The target is a DUF922 domain-containing protein from Mesorhizobium, and the site chosen on it asks a binder to do two jobs at once. One part is an open strand edge, running roughly from D81 to Q96, whose backbone is free to pair with a strand from a partner. Beside it lies a helix whose exposed face is mixed: Y182 offers an aromatic surface, Q179 and Q186 are polar, K183 is positive and D190 is negative. Flexible loops around N79 and from D197 to F207 border the site. A binder has to satisfy the strand's backbone while matching greasy, polar and charged patches only a few residues apart.

Everything here, structures and outcomes alike, is computed: each mutation was judged by how convincing a modelled interface looked, and nothing was measured in a lab.

Target sequence: MLRGGDTDQLAKGQESDQRGNHLGHKHAWMFLLVNLALLGLGSREADARLRVTEKTEYFAVSGTSIAELLDSLRRAHSNFDAETHWDVSVNHTWRQSGKTCRMTSVDVSLKLTVLLPKLATKVPPDVQARWDKFLAGVIVHENGHVKLYKSTAKDLDRSLGALSRSCDVFLRDAAAVTQDGYKRMQKANDDYDAETDHGAKQGGTLF

The starting binder is a 73-residue minibinder built mostly of strands. In its model, strand 3 pairs with the target's strand edge, while strands 1 and 2 lie against the helix.

Starting design: MEEEEDTFTLTIIFSFTREVKDKDGNKKITVPVQLEMTITVTRTKKGDETTYKAQTTPSSEEVQTNRYSRFKQ

Co-folded model of the target and the binder:
Amino acid sequence: MLRGGDTDQLAKGQESDQRGNHLGHKHAWMFLLVNLALLGLGSREADARLRVTEKTEYFAVSGTSIAELLDSLRRAHSNFDAETHWDVSVNHTWRQSGKTCRMTSVDVSLKLTVLLPKLATKVPPDVQARWDKFLAGVIVHENGHVKLYKSTAKDLDRSLGALSRSCDVFLRDAAAVTQDGYKRMQKANDDYDAETDHGAKQGGTLF
Amino acid sequence: MEEEEDTFTLTIIFSFTREVKDKDGNKKITVPVQLEMTITVTRTKKGDETTYKAQTTPSSEEVQTNRYSRFKQ
Repeated sequence: MLRGGDTDQLAKGQESDQRGNHLGHKHAWMFLLVNLALLGLGSREADARLRVTEKTEYFAVSGTSIAELLDSLRRAHSNFDAETHWDVSVNHTWRQSGKTCRMTSVDVSLKLTVLLPKLATKVPPDVQARWDKFLAGVIVHENGHVKLYKSTAKDLDRSLGALSRSCDVFLRDAAAVTQDGYKRMQKANDDYDAETDHGAKQGGTLF
Repeated sequence: MEEEEDTFTLTIIFSFTREVKDKDGNKKITVPVQLEMTITVTRTKKGDETTYKAQTTPSSEEVQTNRYSRFKQ
């Protein structure tokens, strides 16, 4: 009764399961198709929202030559010339109906902080031109990180919003979806760094 | 109509590894990551209706920042 409400036309389609030709296979495939359609139609998506806050911070770099600027960058941070920090929190609500729990709202909060180098000294024009090209490449690189964090956080938001399970596993499965989302966010950004050689292929190097 | 509310908290430790390169080289290193997630659940019963609210946050800002920031450029 409950499953037949919105999907009477799909339930009528299940009558073809009675034909008997390749009975096990055809029933299994038709059952899967009907179940996927019923799950899609019977699974109302939660009110899922992604909120993003972006901030840029700077650290000082000093010197008058490329060599001195490189040395200043390494003294400031041995492992990076710029970076994107992320912080994610998740709030969700769900409702129990019999033995079934369904996500009703999801709020993902993504806070991004981009840390960029900034010249603290005046430099000759040729050094300034090199710095400007370097910084432009660094900004392209960090914007790539920002895009990836936003898209992967949005995927997490959607995955949680679609969640419907037996109540005895709902919270565990919601936590597992969240953990997988965090892992995928981290992996996408690690792969981006590998593909771009930490931005060097995008001009983010003084060399 | 009476409203009943209780709250419980659980902590999940999620462990995985990252493969990253250092800034100066092509060597891939394996970095272990441990994320502690605190989930606070509030259950509200009002009549025959039961709703749940959960907040999933890191246990501390320092732990989350350290896990995700050191190899980005």

The first design combined F16V/R18E, both on strand 1 facing the target's helix. It was a poorer predicted binder than the parent, which stayed in place. In the parent, F16 rested against the target's K183, and R18 lay along Q186 while forming a salt bridge with D190. The model gave no dependable placement for either replacement, so their new contacts can't be read. A likely factor is charge: glutamate at 18 would put a negative group where the target already has one.

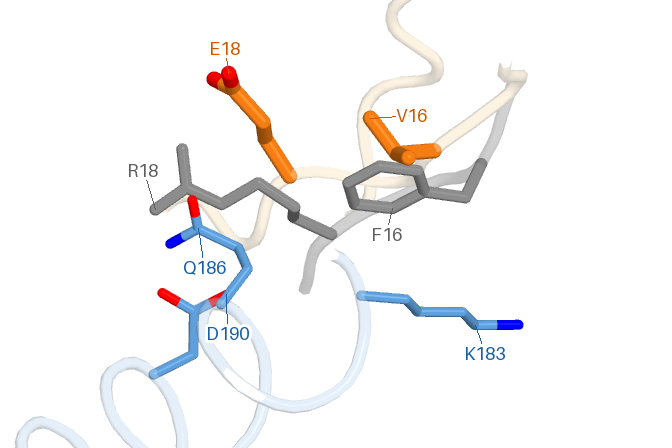
Close-up of F16V/R18E laid onto the earlier pose, with the old side chains in gray, the new ones in orange and the target's K183, Q186 and D190 in blue. Here and below, any dashes link polar atoms that lie close in one sampled model; the discussion ignores those that don't recur across predictions.

Next came T56K/E61D/Q73E, again on the starting design. The calculation rated it about level with the parent, so it was not carried forward. T56, on strand 3, had paired backbone to backbone with the target's V90. With lysine there, the side chain reached the backbone of V88 and the binder's own backbone bonded to N91 instead. Position 61 had no steady contact before or after, and residue 73 lost only a marginal touch on D81. The binder also shifted, bringing F14 against T178 and Y182 but costing Q55 its contact with N91. These gains and losses may simply have offset one another.

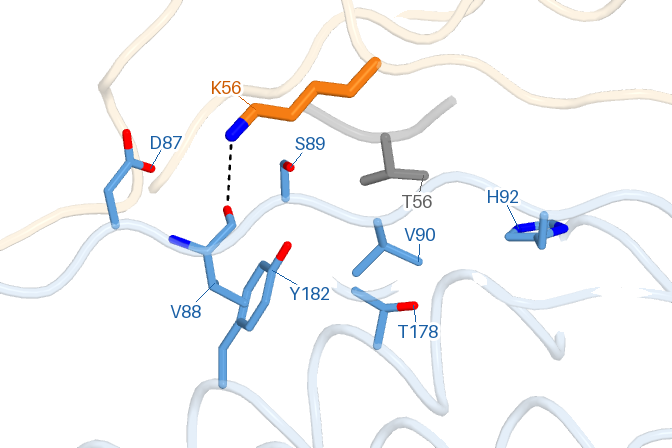
Close-up of T56K with the target's D87, V88, S89, V90, H92, T178 and Y182.

V41F/E49Q followed, one mutation on strand 2 and one on strand 3. This design was strongly disfavored by the calculation, and the parent was kept. V41 had sat against the target's W94 and L171, and E49 had formed a salt bridge with R95. No trustworthy pose came back for the new side chains. Glutamine is neutral, so it could not keep that salt bridge, which may explain part of the drop; the share due to V41F can't be separated.

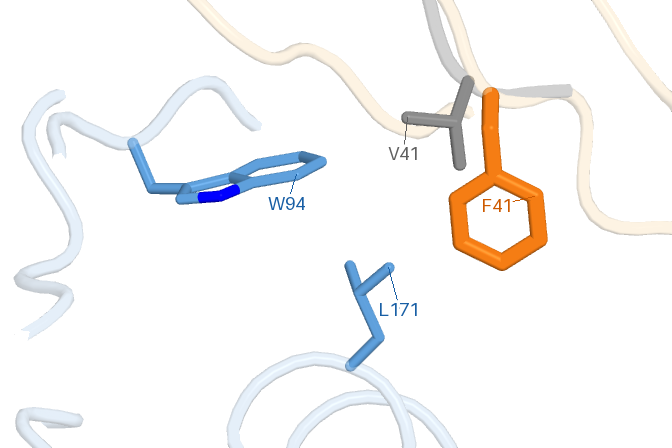
Close-up of V41F with the target's W94 and L171.

The fourth design changed the tail of the binder with F71I/K72L. Its predicted binding was essentially unchanged, and the parent stayed. F71 had made only a glancing contact with the target's H198, and K72 had touched nothing steadily. In the new model I71 lay on the target's N79 and L72 on its L70. The pose moved too: F14 met Y182, T65 met H85 and S69 met F80, while Q64 gave up its hydrogen bond and packing with D87. The extra nonpolar contact was perhaps balanced by that polar loss.

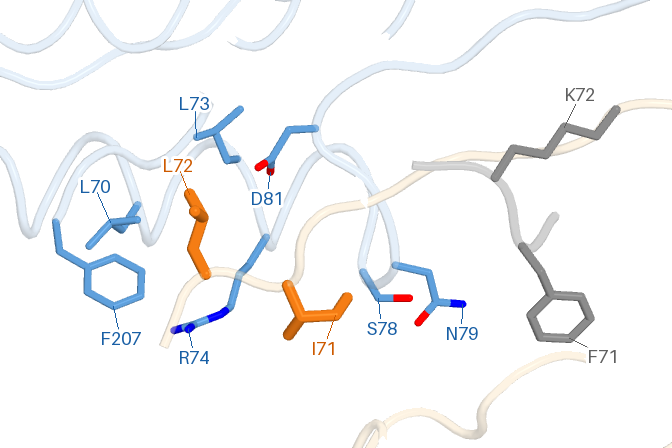
Close-up of F71I/K72L, with the old binder laid onto the new pose, and the target's L70, L73, R74, S78, N79, D81 and F207.

The same tail position was then changed alone, as F71K. This was a better predicted binder, and it became the new parent. K71 rested on the target's F207, where F71 had only grazed H198. In the shifted pose A54 also packed against H92, though Q64 again lost D87. Lysine's long chain can lie on an aromatic ring while its charge stays in water, which may have helped, but the contacts don't fully account for the gain.

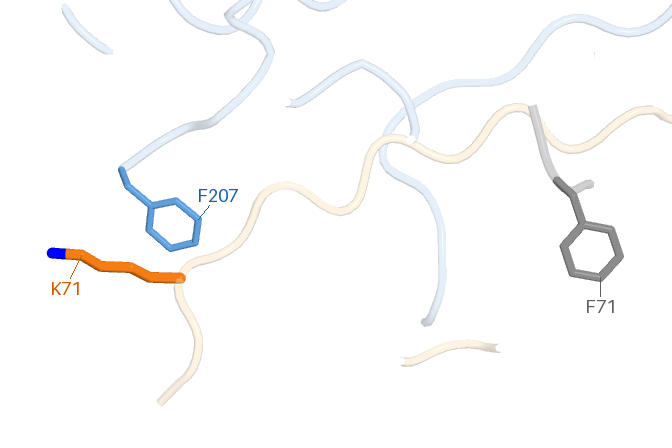
Close-up of F71K, with the old binder laid onto the new pose, and the target's F207.

On top of K71, the next design added Q55N/S69F/Q73E. The calculation favored it by a wide margin, and all three mutations were carried forward. On strand 3, Q55 had only packed on the target's N91; N55 packed there and hydrogen-bonded to it as well. On strand 4, S69 had used its side chain to bond to the backbone of G204, whereas F69 covered N79 and H198. E73 settled against F207, where Q73 had no steady contact. The binder's Q64 also gained backbone pairing with W86 and a backbone bond to H85, although E61 now sat near the like-charged D87. Phenylalanine's larger nonpolar surface is a plausible contributor, but the three mutations were never tested apart.

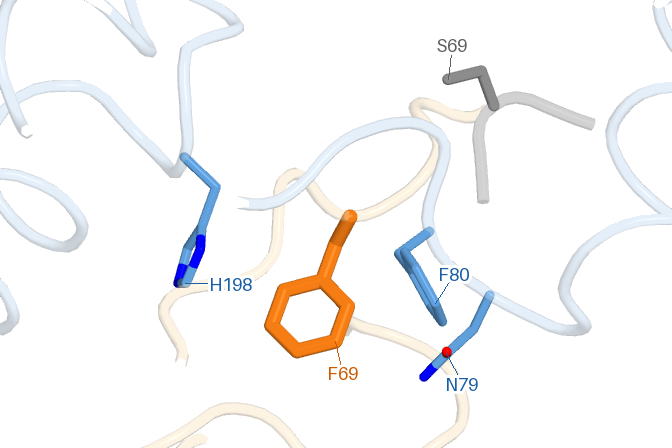
Close-up of S69F, with the old binder laid onto the new pose, and the target's N79, F80 and H198.

I12E/P58L was built on that parent. It came out as a better predicted binder and took over as the parent. I12, on strand 1, had barely met the target's A175 and Q179, while E12 hydrogen-bonded to Q179. P58 had packed on Y182, and L58 did the same. Elsewhere V20 reached D190, M37 traded Y182 for A175, and V63 reached H85; Q64 lost its backbone bond to H85, and E61 no longer crowded D87. A polar side chain suits polar Q179, a possible reason for the gain, though P58L may have contributed.

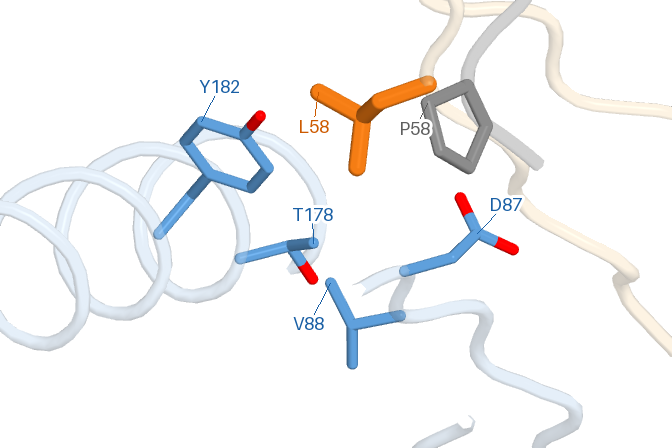
Close-up of P58L with the target's D87, V88, T178 and Y182.

T56P returned to strand 3, this time as a single mutation. It was a poorer predicted binder, so T56 was retained. The parent's T56 paired backbone to backbone with the target's V90; P56 merely packed on V90 and T178. K21 gained a salt bridge with D197 and contact with H198, and the side chain of N55 bonded to the backbone of V90. Against that, F16 and L35 both lost Y182, and V20 lost D190. Proline has no backbone N–H to offer, which probably weakened the pairing between strands.

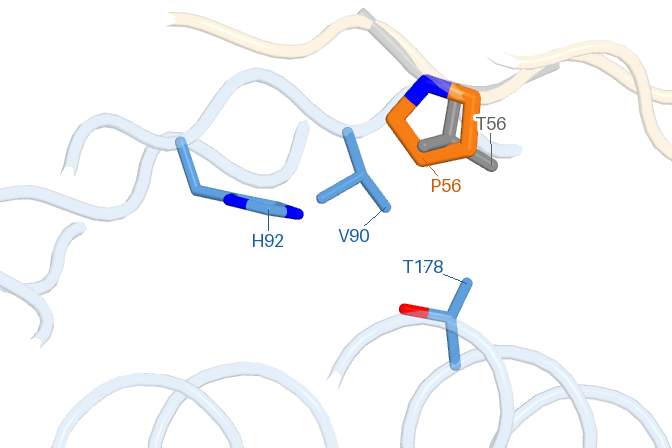
Close-up of T56P with the target's V90, H92 and T178.

L10F came next, near the start of strand 1. The prediction barely distinguished it from the parent, which was kept. L10 had only brushed the target's L171, and F10 packed on it more firmly. The larger ring evidently found more surface, yet that contact appears to carry little weight in the calculation.

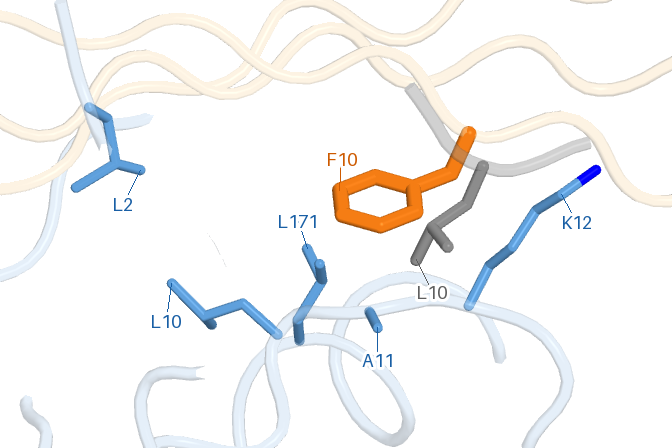
Close-up of L10F with the target's L2, L10, A11, K12 and L171.

The following design joined L58I/K71F/E73Q. It ranked level with the parent, and none of the three was adopted. I58 kept the packing on the target's Y182, and Q73 kept its place on F207. K71 had bonded through its side chain to the backbone of H198 and packed on H198, A200, T205 and F207; F71 met only D197 and A200. Similar bulk at 58 and 73 may have preserved most of the interface, but the contacts don't show why losing K71 cost so little.

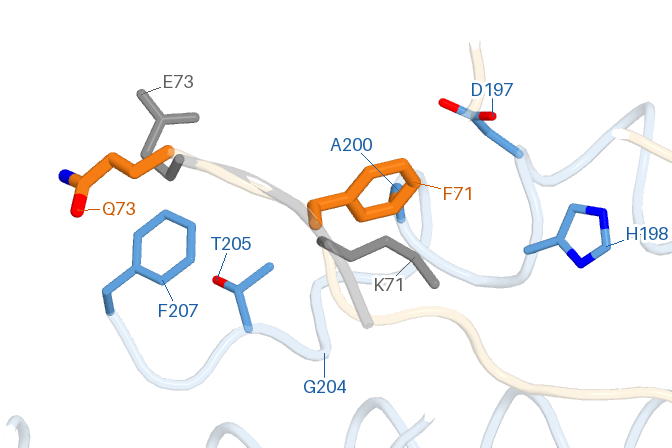
Close-up of K71F/E73Q with the target's D197, H198, A200, G204, T205 and F207.

Then came F16D/K21S/T65Q. It fell far below the parent in the calculation and was dropped. F16 had packed on the target's Y182, K183 and Q186, and D16 replaced that spread with a salt bridge to K183. S21 hydrogen-bonded to H198, where K21 had only skimmed D197 and H198, and Q65 kept T65's contacts with E83 and H85. E49 packed on R95, and V63 gained W86 and Y182, but E12 lost its bond to Q179 and F14 lost Y182 and K183. Small, charged aspartate can't cover an aromatic surface as phenylalanine does, a likely part of the fall.

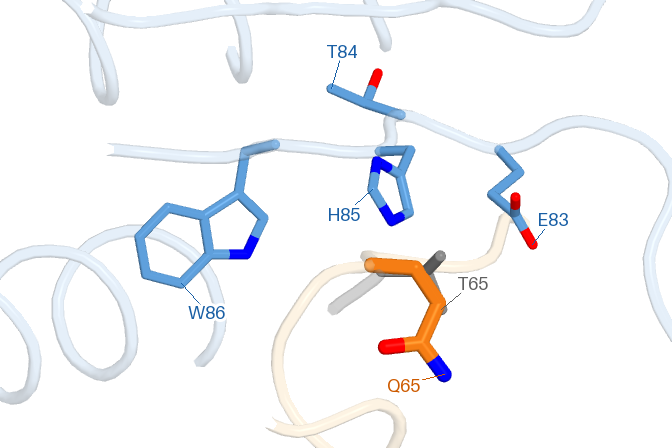
Close-up of T65Q with the target's E83, T84, H85 and W86.

R18H tested the strand 1 arginine alone. It was disfavored by the calculation, and R18 stayed. H18 still touched the target's Q186 and D190, added K187, and formed a hydrogen bond with D190 in place of the salt bridge. F16 also lost Y182, and V63 lost H85. Histidine is mostly uncharged at neutral pH, so it probably answers D190's negative charge less well.

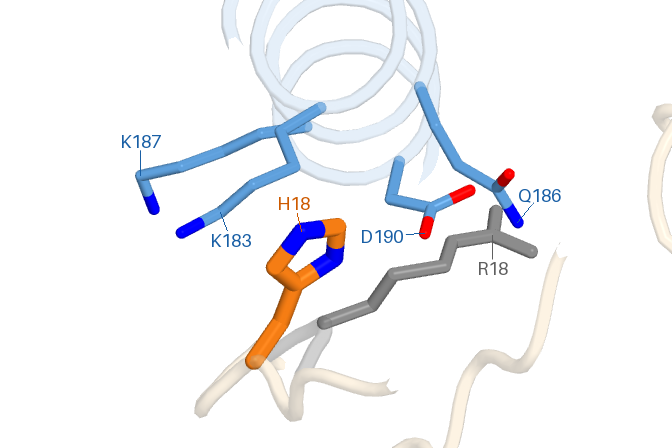
Close-up of R18H, with the old binder laid onto the new pose, and the target's K183, Q186, K187 and D190.

T50I/K71F paired a strand 3 mutation with another look at position 71. The calculation saw no real difference, and the parent remained. I50 kept the backbone pairing with the target's Q96 and also packed on it, while E49 packed on R95. F71 held only A200 from K71's wider set of contacts. Isoleucine's added nonpolar surface may have offset some of that loss.

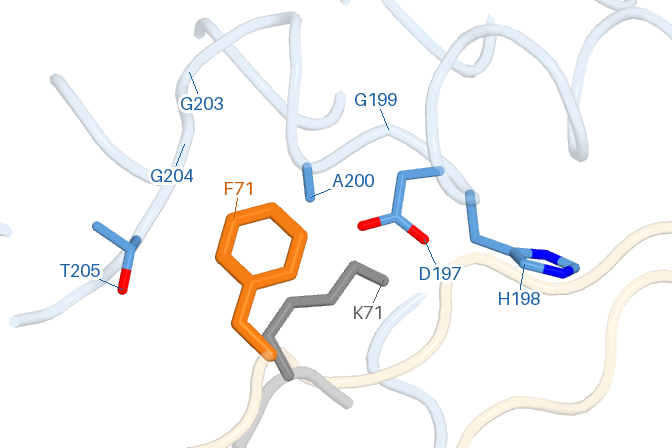
Close-up of K71F with the target's D197, H198, G199, A200, G203, G204 and T205.

Y68F removed a single hydroxyl on strand 4. Its predicted binding matched the parent's, so Y68 was left alone. F68 kept the backbone pairing with the target's D81 and A82 and most of the packing around V138, H141, G199 and G204. It lost the side-chain bond to the backbone of G204 and the contact with H198. Nearby, K71 exchanged its contacts with H198 for a salt bridge with D197, and K21 met A194. The retained aromatic ring probably matters more here than the hydroxyl.

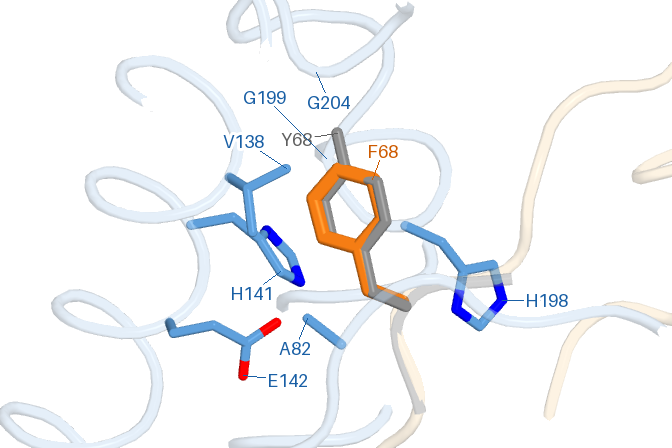
Close-up of Y68F with the target's A82, V138, H141, E142, H198, G199 and G204.

The last design was F16L/V41I/Y68H. It was a far poorer predicted binder, and the parent stood. L16 kept the target's K183 but lost Y182 and Q186; I41 kept L171 but lost W94. H68 kept its strand pairing and bonded through its side chain to the backbones of H198 and G204. M37 gained Y182, L58 gained W86 and Q64 regained H85, yet V20 lost D190, L35 lost Y182 and T50 lost its pairing with Q96. Less aromatic cover over the helix is one plausible cause, though the three mutations can't be untangled.

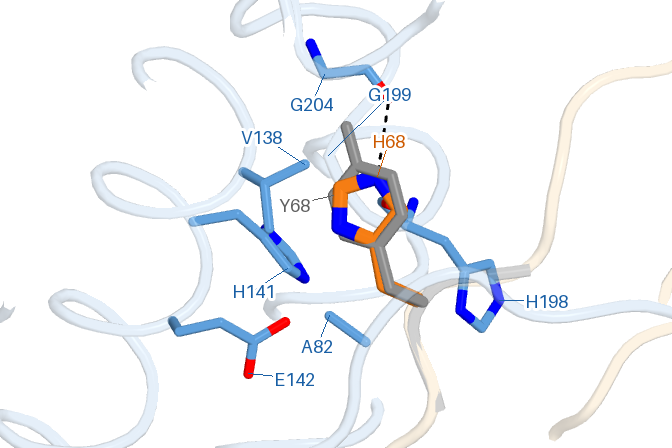
Close-up of Y68H with the target's A82, V138, H141, E142, H198, G199 and G204.

The best design overall is therefore the one that introduced I12E/P58L, which also carries Q55N, S69F, F71K and Q73E. The calculation places it far ahead of the starting binder.

Final design: MEEEEDTFTLTEIFSFTREVKDKDGNKKITVPVQLEMTITVTRTKKGDETTYKANTTLSSEEVQTNRYFRKKE

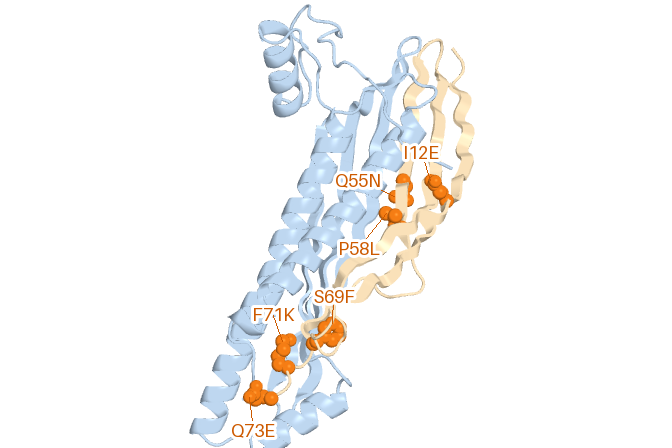
The whole final complex, with the target in pale blue, the binder in pale orange and the side chains that differ from the start as orange spheres.

What the predictions favor for this target begins with the strand edge. Binder strand 3 should pair cleanly with the target's V90 to Q96, and proline at 56 is best avoided; a lysine there was tolerated alongside other changes. Asparagine at 55 suits N91, though its benefit was never isolated.

Against the helix, position 18 wants arginine to answer D190, and histidine alone was a poorer substitute. Position 16 looks best as phenylalanine over Y182, K183 and Q186: valine, aspartate and leucine all appeared in weaker designs, but always with other mutations. Valine at 41, facing W94 and L171, and glutamate at 49, facing R95, are also sensible to keep, with the same caution. Glutamate at 12 offers Q179 a polar partner, and position 58 accepts leucine or isoleucine against Y182.

Near the loops, an aromatic residue at 68 is a sound choice, with or without the hydroxyl, and phenylalanine at 69 came in with the largest gain. Lysine at 71 helped when it was introduced, but later designs with phenylalanine there held level, so that preference is a soft one. Above all, the predictions favor keeping broad aromatic cover and matched charges on the helix while leaving the strand pairing undisturbed.